# Nanobody edits at the surface of a bacterial SUI1 domain protein

The target was a bacterial SUI1 domain-containing protein, and the sequence used may represent one domain of it. The binder, a 126-residue nanobody, addressed a site made of helices and their adjoining loops. All structures and binding effects described here were inferred by computation, not observed in experiments.

Target sequence: MSKQKKQRYEGIVYSTDSSFSYEEGLNLETDTLPNEKQRLKVLLDRKSRKGKVVTVVEGFVGKDSDLQELAKLLKQKCGVGGSAKEGEILIQGDFKQKVFDILISGGYSVKQVGG

Starting nanobody: QVQLVESGGGLVQAGGSLRLSCAASGLTDGPAQTAWFRRAPGKEREFVAAILEIPPRTYYADSVKGRFTISRDHAKNTVSLQMNSLRPEDTAVYYCAAGRRGYSSKYYLESVYEYWGQGTRVTVSA

Predicted complex (target, then binder):
């Protein structure tokens, strides 16, 4: 199985500028990084949630649909509600350790942040 | 001790179907990633398909896309490979492999799988 890769390495070319640029400028959506290339952080937020604790996952890079899929999985495994947007996932309650363990098993690079 | 046991191999005519199963024991929460590899006579072992649990994703070698389907049966804690439209070139010993961590870009490498079954033989006659 081969990985997708760019054939152009010489840049020169392109540069430019120019009139030519949109042939190669088609698109880049923000692709979702492979699990093992993500650099996630898991922390607790106690301050702004009506006195309730929330587990927060930060640092996801990728499409919102993939973020929502991961959030759905975490919510299901923790048995609670939550939300996701803009590279962040919120899970109601103190599930910092459980979320960390799940993400580690999925191959993510994850750091628990104590503060 | 972790053990993987494959089943479902056999002899089948070209165009037929077989369903392989892989049962894992000895892993408390089951594997994070399971794959099938195969070794045809005289050839090196090659990747066939993988299933990642977190998030749920499946991957296939180009040679089997559209014909093979990998799936997980959570009730039985098994991973299956449904093989349809079999060809003589699919003749091989099929191995189940599993890892405790997932890899969404390295799923095809043998080195990311810690546990291996003994293999089940599939023979596809012309």
């Amino acid at each position: 199985m081969s990985k997708q890769k760019k054939q152009r390495y010489e840049g020169i070319v392109y540069s430019t500028d120019s009139s030519f640029s949109y042939e190669e400028g088609l698109n880049l959506e923000t692709d979702t990084l492979p699990n093992e290339k993500q650099r996630l952080k898991v922390l607790l937020d106690r301050k702004s949630r009506k006195g309730k604790v929330v587990t927060v996952v930060e640092g996801f890079v990728g499409k919102d649909s993939d973020l929502q899929e991961l959030a759905k999985l975490l919510k299901q495994k923790c048995g609670v509600g939550g939300s996701a947007k803009e590279g962040e996932i919120l899970i109601q309650g103190d599930f910092k350790q459980k979320v960390f363990d799940i993400l580690i098993s999925g191959g993510y690079s994850v750091k628990q942040v104590g503060g | 001790q972790v053990q993987l046991v494959e089943s479902g191999g056999g002899l089948v005519q070209a165009g037929g179907s077989l369903r392989l199963s892989c049962a894992a024991s000895g892993l408390t929460d089951g594997p994070a990633q399971t794959a099938w590899f195969r070794r045809a006579p005289g050839k090196e072992r090659e990747f066939v398909a993988a299933i990642l649990e977190i998030p749920p994703r499946t991957y296939y070698a180009d040679s089997v896309k559209g014909r093979f389907t990998i799936s997980r049966d959570h009730a039985k804690n098994t991973v299956s490979l449904q093989m349809n439209s079999l060809r003589p070139e699919d003749t091989a010993v099929y191995y189940c492999a599993a890892g405790r961590r997932g890899y969404s870009s390295k799923y095809y490498l043998e080195s990311v799988y810690e546990y291996w079954g003994q293999g089940t033989r599939v023979t596809v006659s012309a």

Residues were numbered sequentially along each chain, not by an antibody scheme. In the starting model, CDR2 residue Ile54 lay against target Leu73, Ile102 and Gly106 and hydrogen-bonded through its backbone to target Asn35, while binder Pro55 rested on target Glu69. In CDR3, Gly102 paired backbone to backbone with target Ser105. Binder Tyr103, Ser104 and Ser105 covered the target stretch from Pro34 to Glu36.

## CDR3 and the hydrophobic contact of CDR2

After the edit of Arg101 to Glu, the binder was predicted to bind much more loosely. The arginine had grazed target Ile104, Ser105, Gly107 and Tyr108, and the variant could not be placed reliably on the target. Those light contacts may have mattered more than their extent suggested.

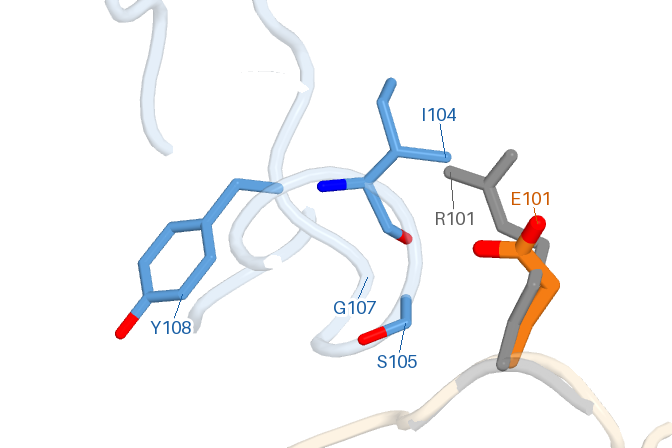
Binder Arg101 to Glu, laid onto the earlier pose near target Ile104, Ser105, Gly107 and Tyr108, with the old side chain gray, the new one orange and target residues blue. Throughout, dashed lines are the polar contacts of just the one model drawn; a bond that most other predictions lack is treated as absent in the text.

The computed effect of Tyr103 to Lys with Tyr107 to Met on binding was negative. Binder Tyr103 had leaned on target Glu36, whereas Tyr107 had no lasting contact. A lysine near a glutamate might seem attractive, but no dependable pose emerged to show such a pairing, and the edits could not be judged separately.

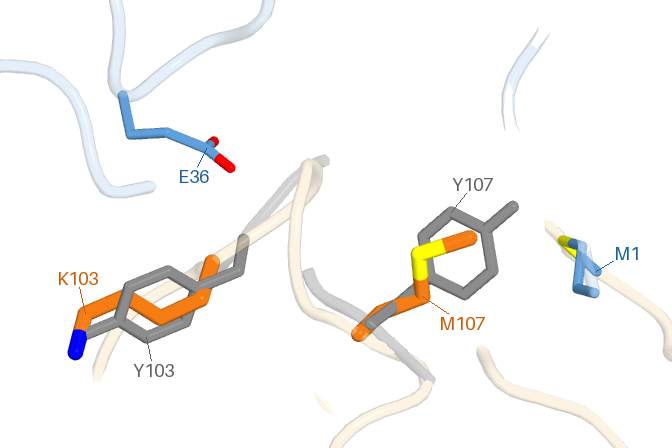
Binder Tyr103 to Lys and Tyr107 to Met, laid onto the earlier pose, with target Met1 and Glu36.

The predicted outcome of Ser105 to Trp with Tyr108 to Trp was a large loss of binding. Binder Ser105 had sat against target Pro34 and bonded to Glu36 through both backbone and side chain, while binder Tyr108 had no regular partner. The variant's pose was uncertain. Replacing a small hydroxyl with a bulky ring plausibly disrupted the fit at Glu36, though either tryptophan could have contributed.

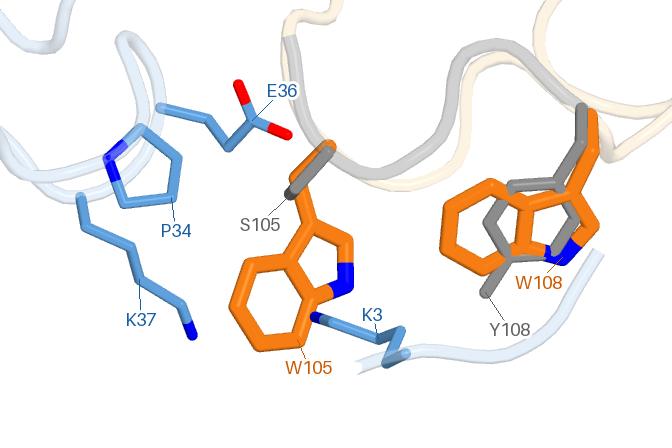
Binder Ser105 to Trp and Tyr108 to Trp, laid onto the earlier pose, with target Lys3, Pro34, Glu36 and Lys37.

Here Pro55 to Trp with Gly102 to Trp sharply lowered modelled binding. The proline had met target Glu69, and the glycine had bonded to the backbone of target Ser105. No convincing complex was found. Backbone pairing needs a close approach, which a large side chain may have prevented, but losing the rigid proline could also have unsettled CDR2.

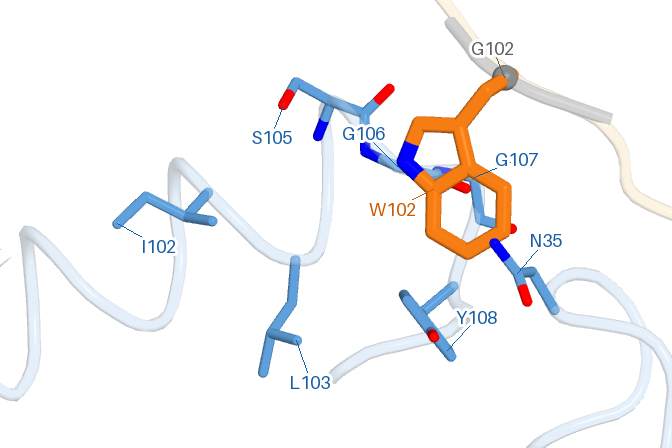
Binder Gly102 to Trp, laid onto the earlier pose, with target residues including Asn35, Ile102, Ser105 and Gly106.

With Arg101 changed to Leu, affinity was expected to fall steeply. The light contacts around target Ile104 and Tyr108 gave way to an unresolved pose. Since both an acidic and a nonpolar replacement fared badly, arginine's reach, charge or hydrogen-bond donors probably mattered.

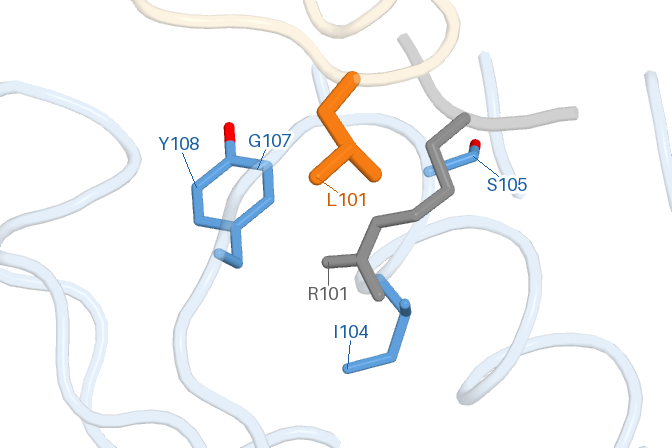
Binder Arg101 to Leu, with target Ile104, Ser105, Gly107 and Tyr108.

After Ile54 to Asn and Arg100 to Asn, the binder was predicted to bind far more loosely. Ile54 had covered target Leu73, Ile102 and Gly106, while Arg100 had only brushed target Ser105. The variant had no reliable placement. A polar amide on that hydrophobic patch was a likely cause, although it was not tested alone.

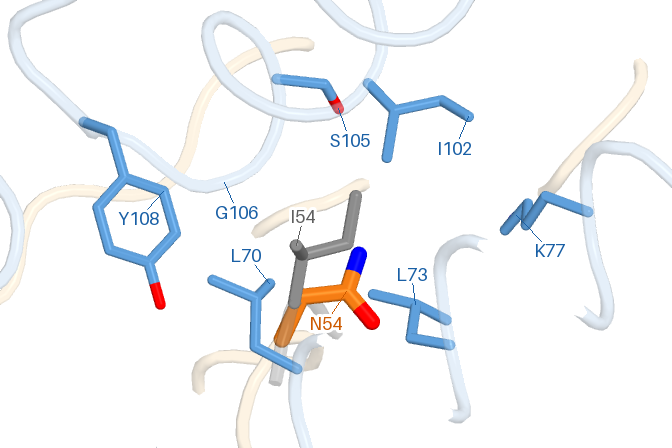
Binder Ile54 to Asn, with target residues including Leu70, Leu73, Ile102 and Gly106.

The effect of Ile54 to Leu with Tyr107 to Arg on predicted binding was negative. Leucine kept the nonpolar character suited to target Leu73 and Ile102, yet the pose was again uncertain. The patch may have preferred isoleucine's branching, or binder Tyr107 may have supported its loop without steadily touching the target. The starting nanobody remained the best design so far.

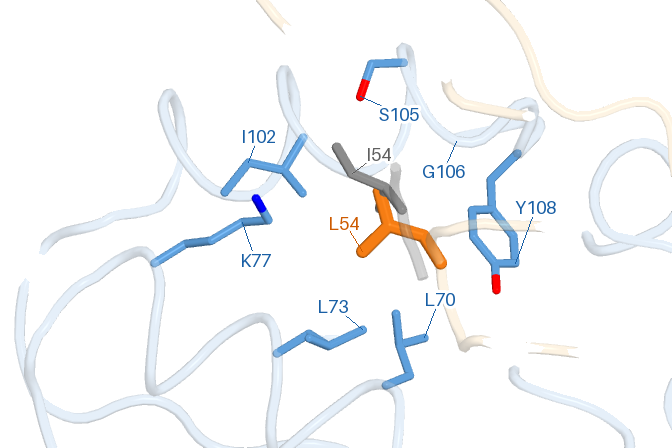
Binder Ile54 to Leu, with target residues including Leu73, Lys77, Ile102 and Gly106.

## The acidic surfaces at target Glu69 and Glu36

The predicted outcome of Arg57 to Trp with Lys106 to Glu was a gain in binding. Arg57 had made no consistent contact, but the tryptophan lay against target Lys3, Asp66 and Glu69 and hydrogen-bonded to Glu69. Binder Lys106 had skimmed target Glu36, and its replacement put a like charge near that residue. As the pose moved, binder Ile54 reached target Lys77 and binder Arg101 settled on target Gly107, while binder Tyr103 eased away from Glu36. The indole, with its broad face and hydrogen-bond donor, may have outweighed the charge repulsion, but neither edit was isolated. Both were carried forward.

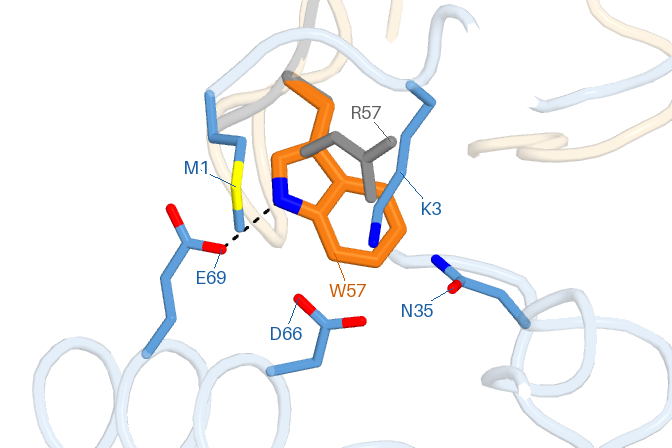
Binder Arg57 to Trp, with the old binder laid onto the new pose beside target Met1, Lys3, Asn35, Asp66 and Glu69.

Here Tyr103 to Pro greatly lowered computed binding relative to the best design so far. Proline sat against target Glu36, which the tyrosine had only grazed. In the altered pose, binder Pro55, Trp57 and Ser104 gained contacts with target Leu70, Thr32 and Glu36, respectively, while binder Ile54, Pro56 and Arg101 lost theirs with target Lys77, Glu69 and Gly107. This exchange did not clearly explain the loss, and proline's constrained backbone may have distorted CDR3.

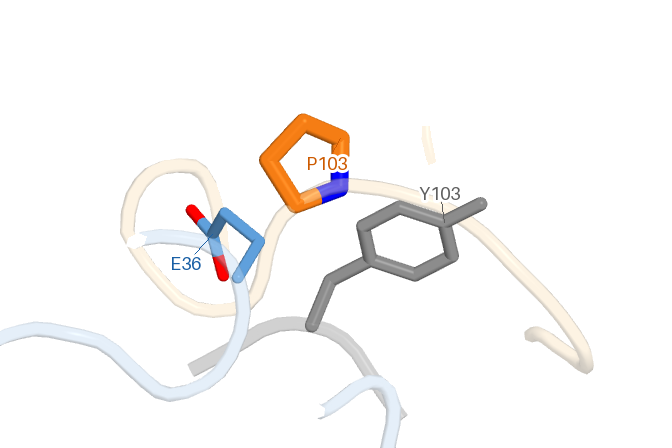
Binder Tyr103 to Pro, with target Glu36.

## The binding loops and their flanks

With Val112 changed to Ile, affinity was expected to rise. Neither side chain kept contact with the target. The pose adjusted, and binder Ser104 traded a hydrogen bond to target Asn35 for one to Glu36. The slightly larger side chain may have acted indirectly, through packing within the nanobody. The edit joined the best design so far.

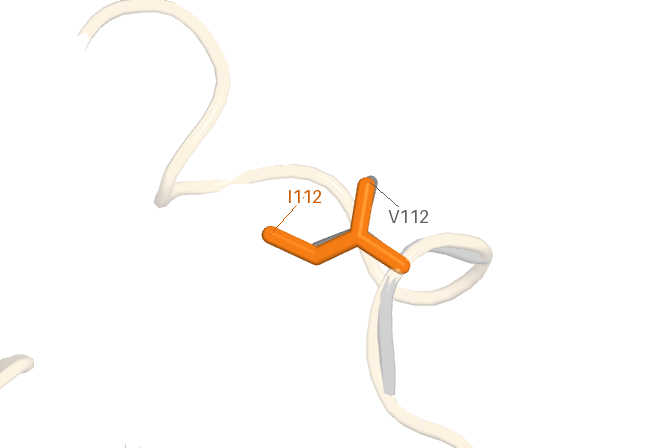
Binder Val112 to Ile, with the old binder laid onto the new pose and no target residue near enough to draw.

After Ala32 to Gly, the binder was predicted to bind much more loosely. This CDR1 position lay at the edge of target Ser105 before and after, but the pose changed and binder Arg101 lost its packing against target Gly107. Removing the methyl group may have weakened support for the binding loops.

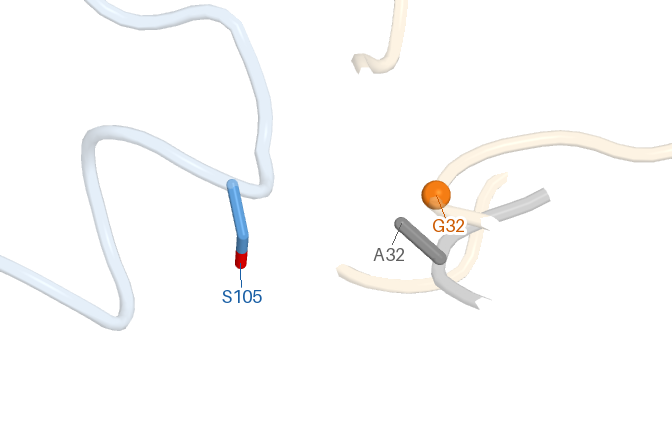
Binder Ala32 to Gly, with target Ser105.

The modelled effect of Ser104 to Arg on binding was strongly negative. The serine had nestled against target Asn35, bonding to that residue's backbone and to Glu36. No trustworthy pose was obtained with arginine. Although its charge complemented the glutamate, it was probably too long for this close polar fit.

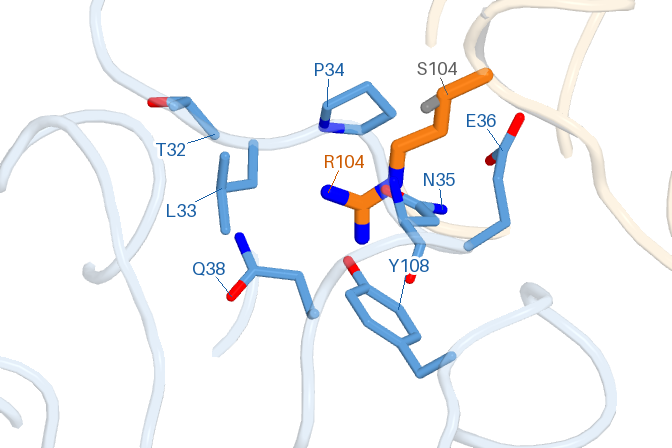
Binder Ser104 to Arg, laid onto the earlier pose, with target residues including Pro34, Asn35, Glu36 and Tyr108.

The computed outcome of Glu53 to Val was a large loss of binding. Both residues made only glancing contact with target Leu73, and although the pose moved, the contacts did not explain the result.

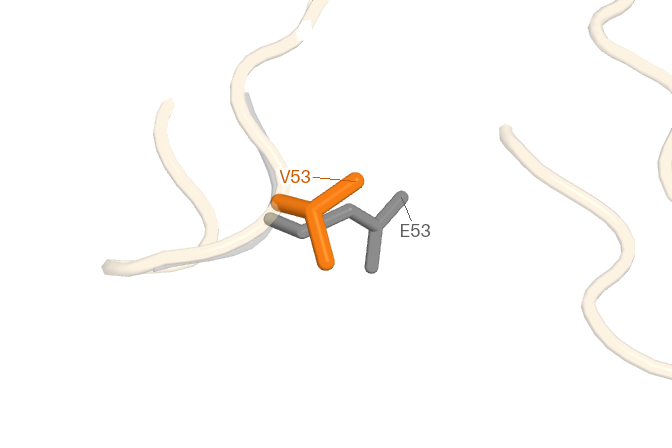
Binder Glu53 to Val, with no target residue near enough to draw.

Here Trp57 to Met with Ser105 to Gly lowered predicted binding. Methionine lost the tryptophan's hydrogen bond to target Glu69 and found no stable partner. Glycine kept the backbone bond to target Glu36 but lost the side-chain bond and the contact with target Pro34. In the shifted pose, binder Tyr103 and Glu106 gained contacts with Glu36, binder Ser104 switched a bond from Glu36 back to Asn35, and binder Pro56 left Glu69. Each edit removed a donor to a target carboxylate, so either could have been costly.

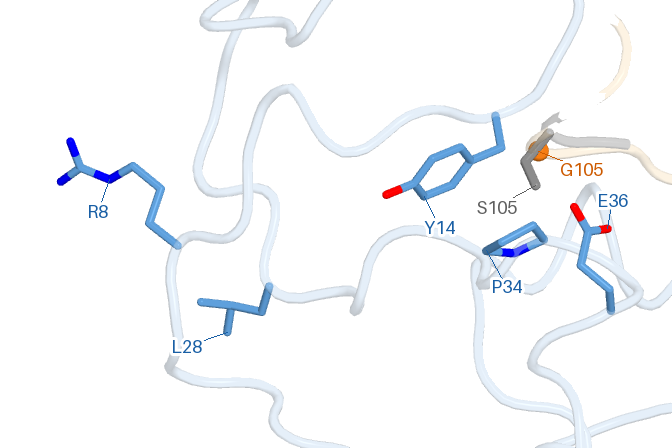
Binder Ser105 to Gly, with target Arg8, Tyr14, Leu28, Pro34 and Glu36.

With Gly99 changed to Ala and Tyr103 to Arg, affinity was expected to rise. Position 99 had no steady target contact in either form, and arginine, like tyrosine, only brushed target Glu36. As the pose shifted, binder Arg101 gained a hydrogen bond to the backbone of target Ile104, while binder Pro55 left target Glu69 and binder Ser104 lost its side-chain bond to Glu36. Alanine may have stiffened the loop, or arginine may have suited the nearby negative charge. Both edits entered the best design so far.

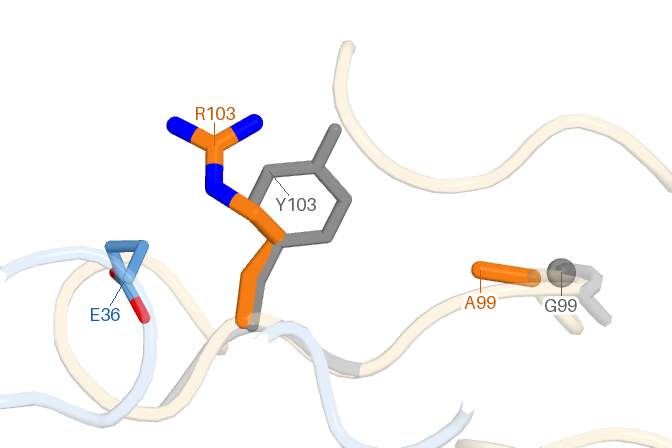
Binder Tyr103 to Arg and Gly99 to Ala, with target Glu36.

After Ile54 to Met and Gly102 to Leu, the binder was predicted to bind far more loosely. The original residues had supplied the packing on target Leu73, Ile102 and Gly106 and the backbone bond to target Ser105. The variant could not be positioned with confidence. A more flexible side chain on the patch, or added bulk at the backbone contact, may have spoiled the fit.

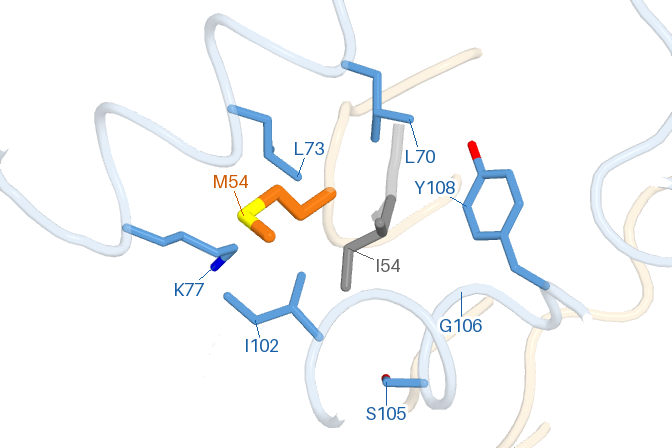
Binder Ile54 to Met, laid onto the earlier pose, with target residues including Leu73, Ile102, Ser105 and Gly106.

## The whole interface

The best design overall carried Arg57 to Trp, Gly99 to Ala, Tyr103 to Arg, Lys106 to Glu and Val112 to Ile. It was predicted to bind far better than the starting nanobody, with moderate confidence in the modelled interface.

Final nanobody: QVQLVESGGGLVQAGGSLRLSCAASGLTDGPAQTAWFRRAPGKEREFVAAILEIPPWTYYADSVKGRFTISRDHAKNTVSLQMNSLRPEDTAVYYCAAARRGRSSEYYLESIYEYWGQGTRVTVSA

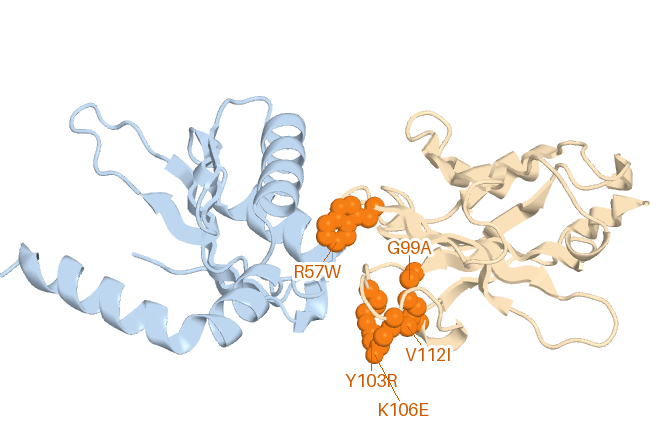
The final complex, with the target pale blue, the binder pale orange and side chains that differ from the start as orange spheres.

In CDR2, the predictions favored isoleucine at position 54 against target Leu73, Ile102 and Gly106, and tryptophan at 57 lying on target Asp66 and bonding to Glu69, which binder Pro56 also touched. They also favored Glu53, whose salt bridge to target Lys77 in the final model offered a possible reason for valine's poor showing.

In CDR3, they favored Arg101, which reached the backbone of target Ile104 and Tyr108, and Gly102, which paired with the backbone of target Ser105. Small hydroxyl side chains at binder positions 104 and 105 suited the target's Pro34 to Glu36 stretch. The preferences at binder positions 54, 57, 102 and 105 rested on paired edits and were less certain.

The predictions argued against bulk at binder positions 102, 104 and 105, proline at 103 and glycine at 32, and an opposite charge alone did not ensure a better fit. Overall, they favored keeping the compact, hydrogen-bonded CDR3 contacts and the hydrophobic CDR2 anchor, while varying positions that had little or no contact with the target.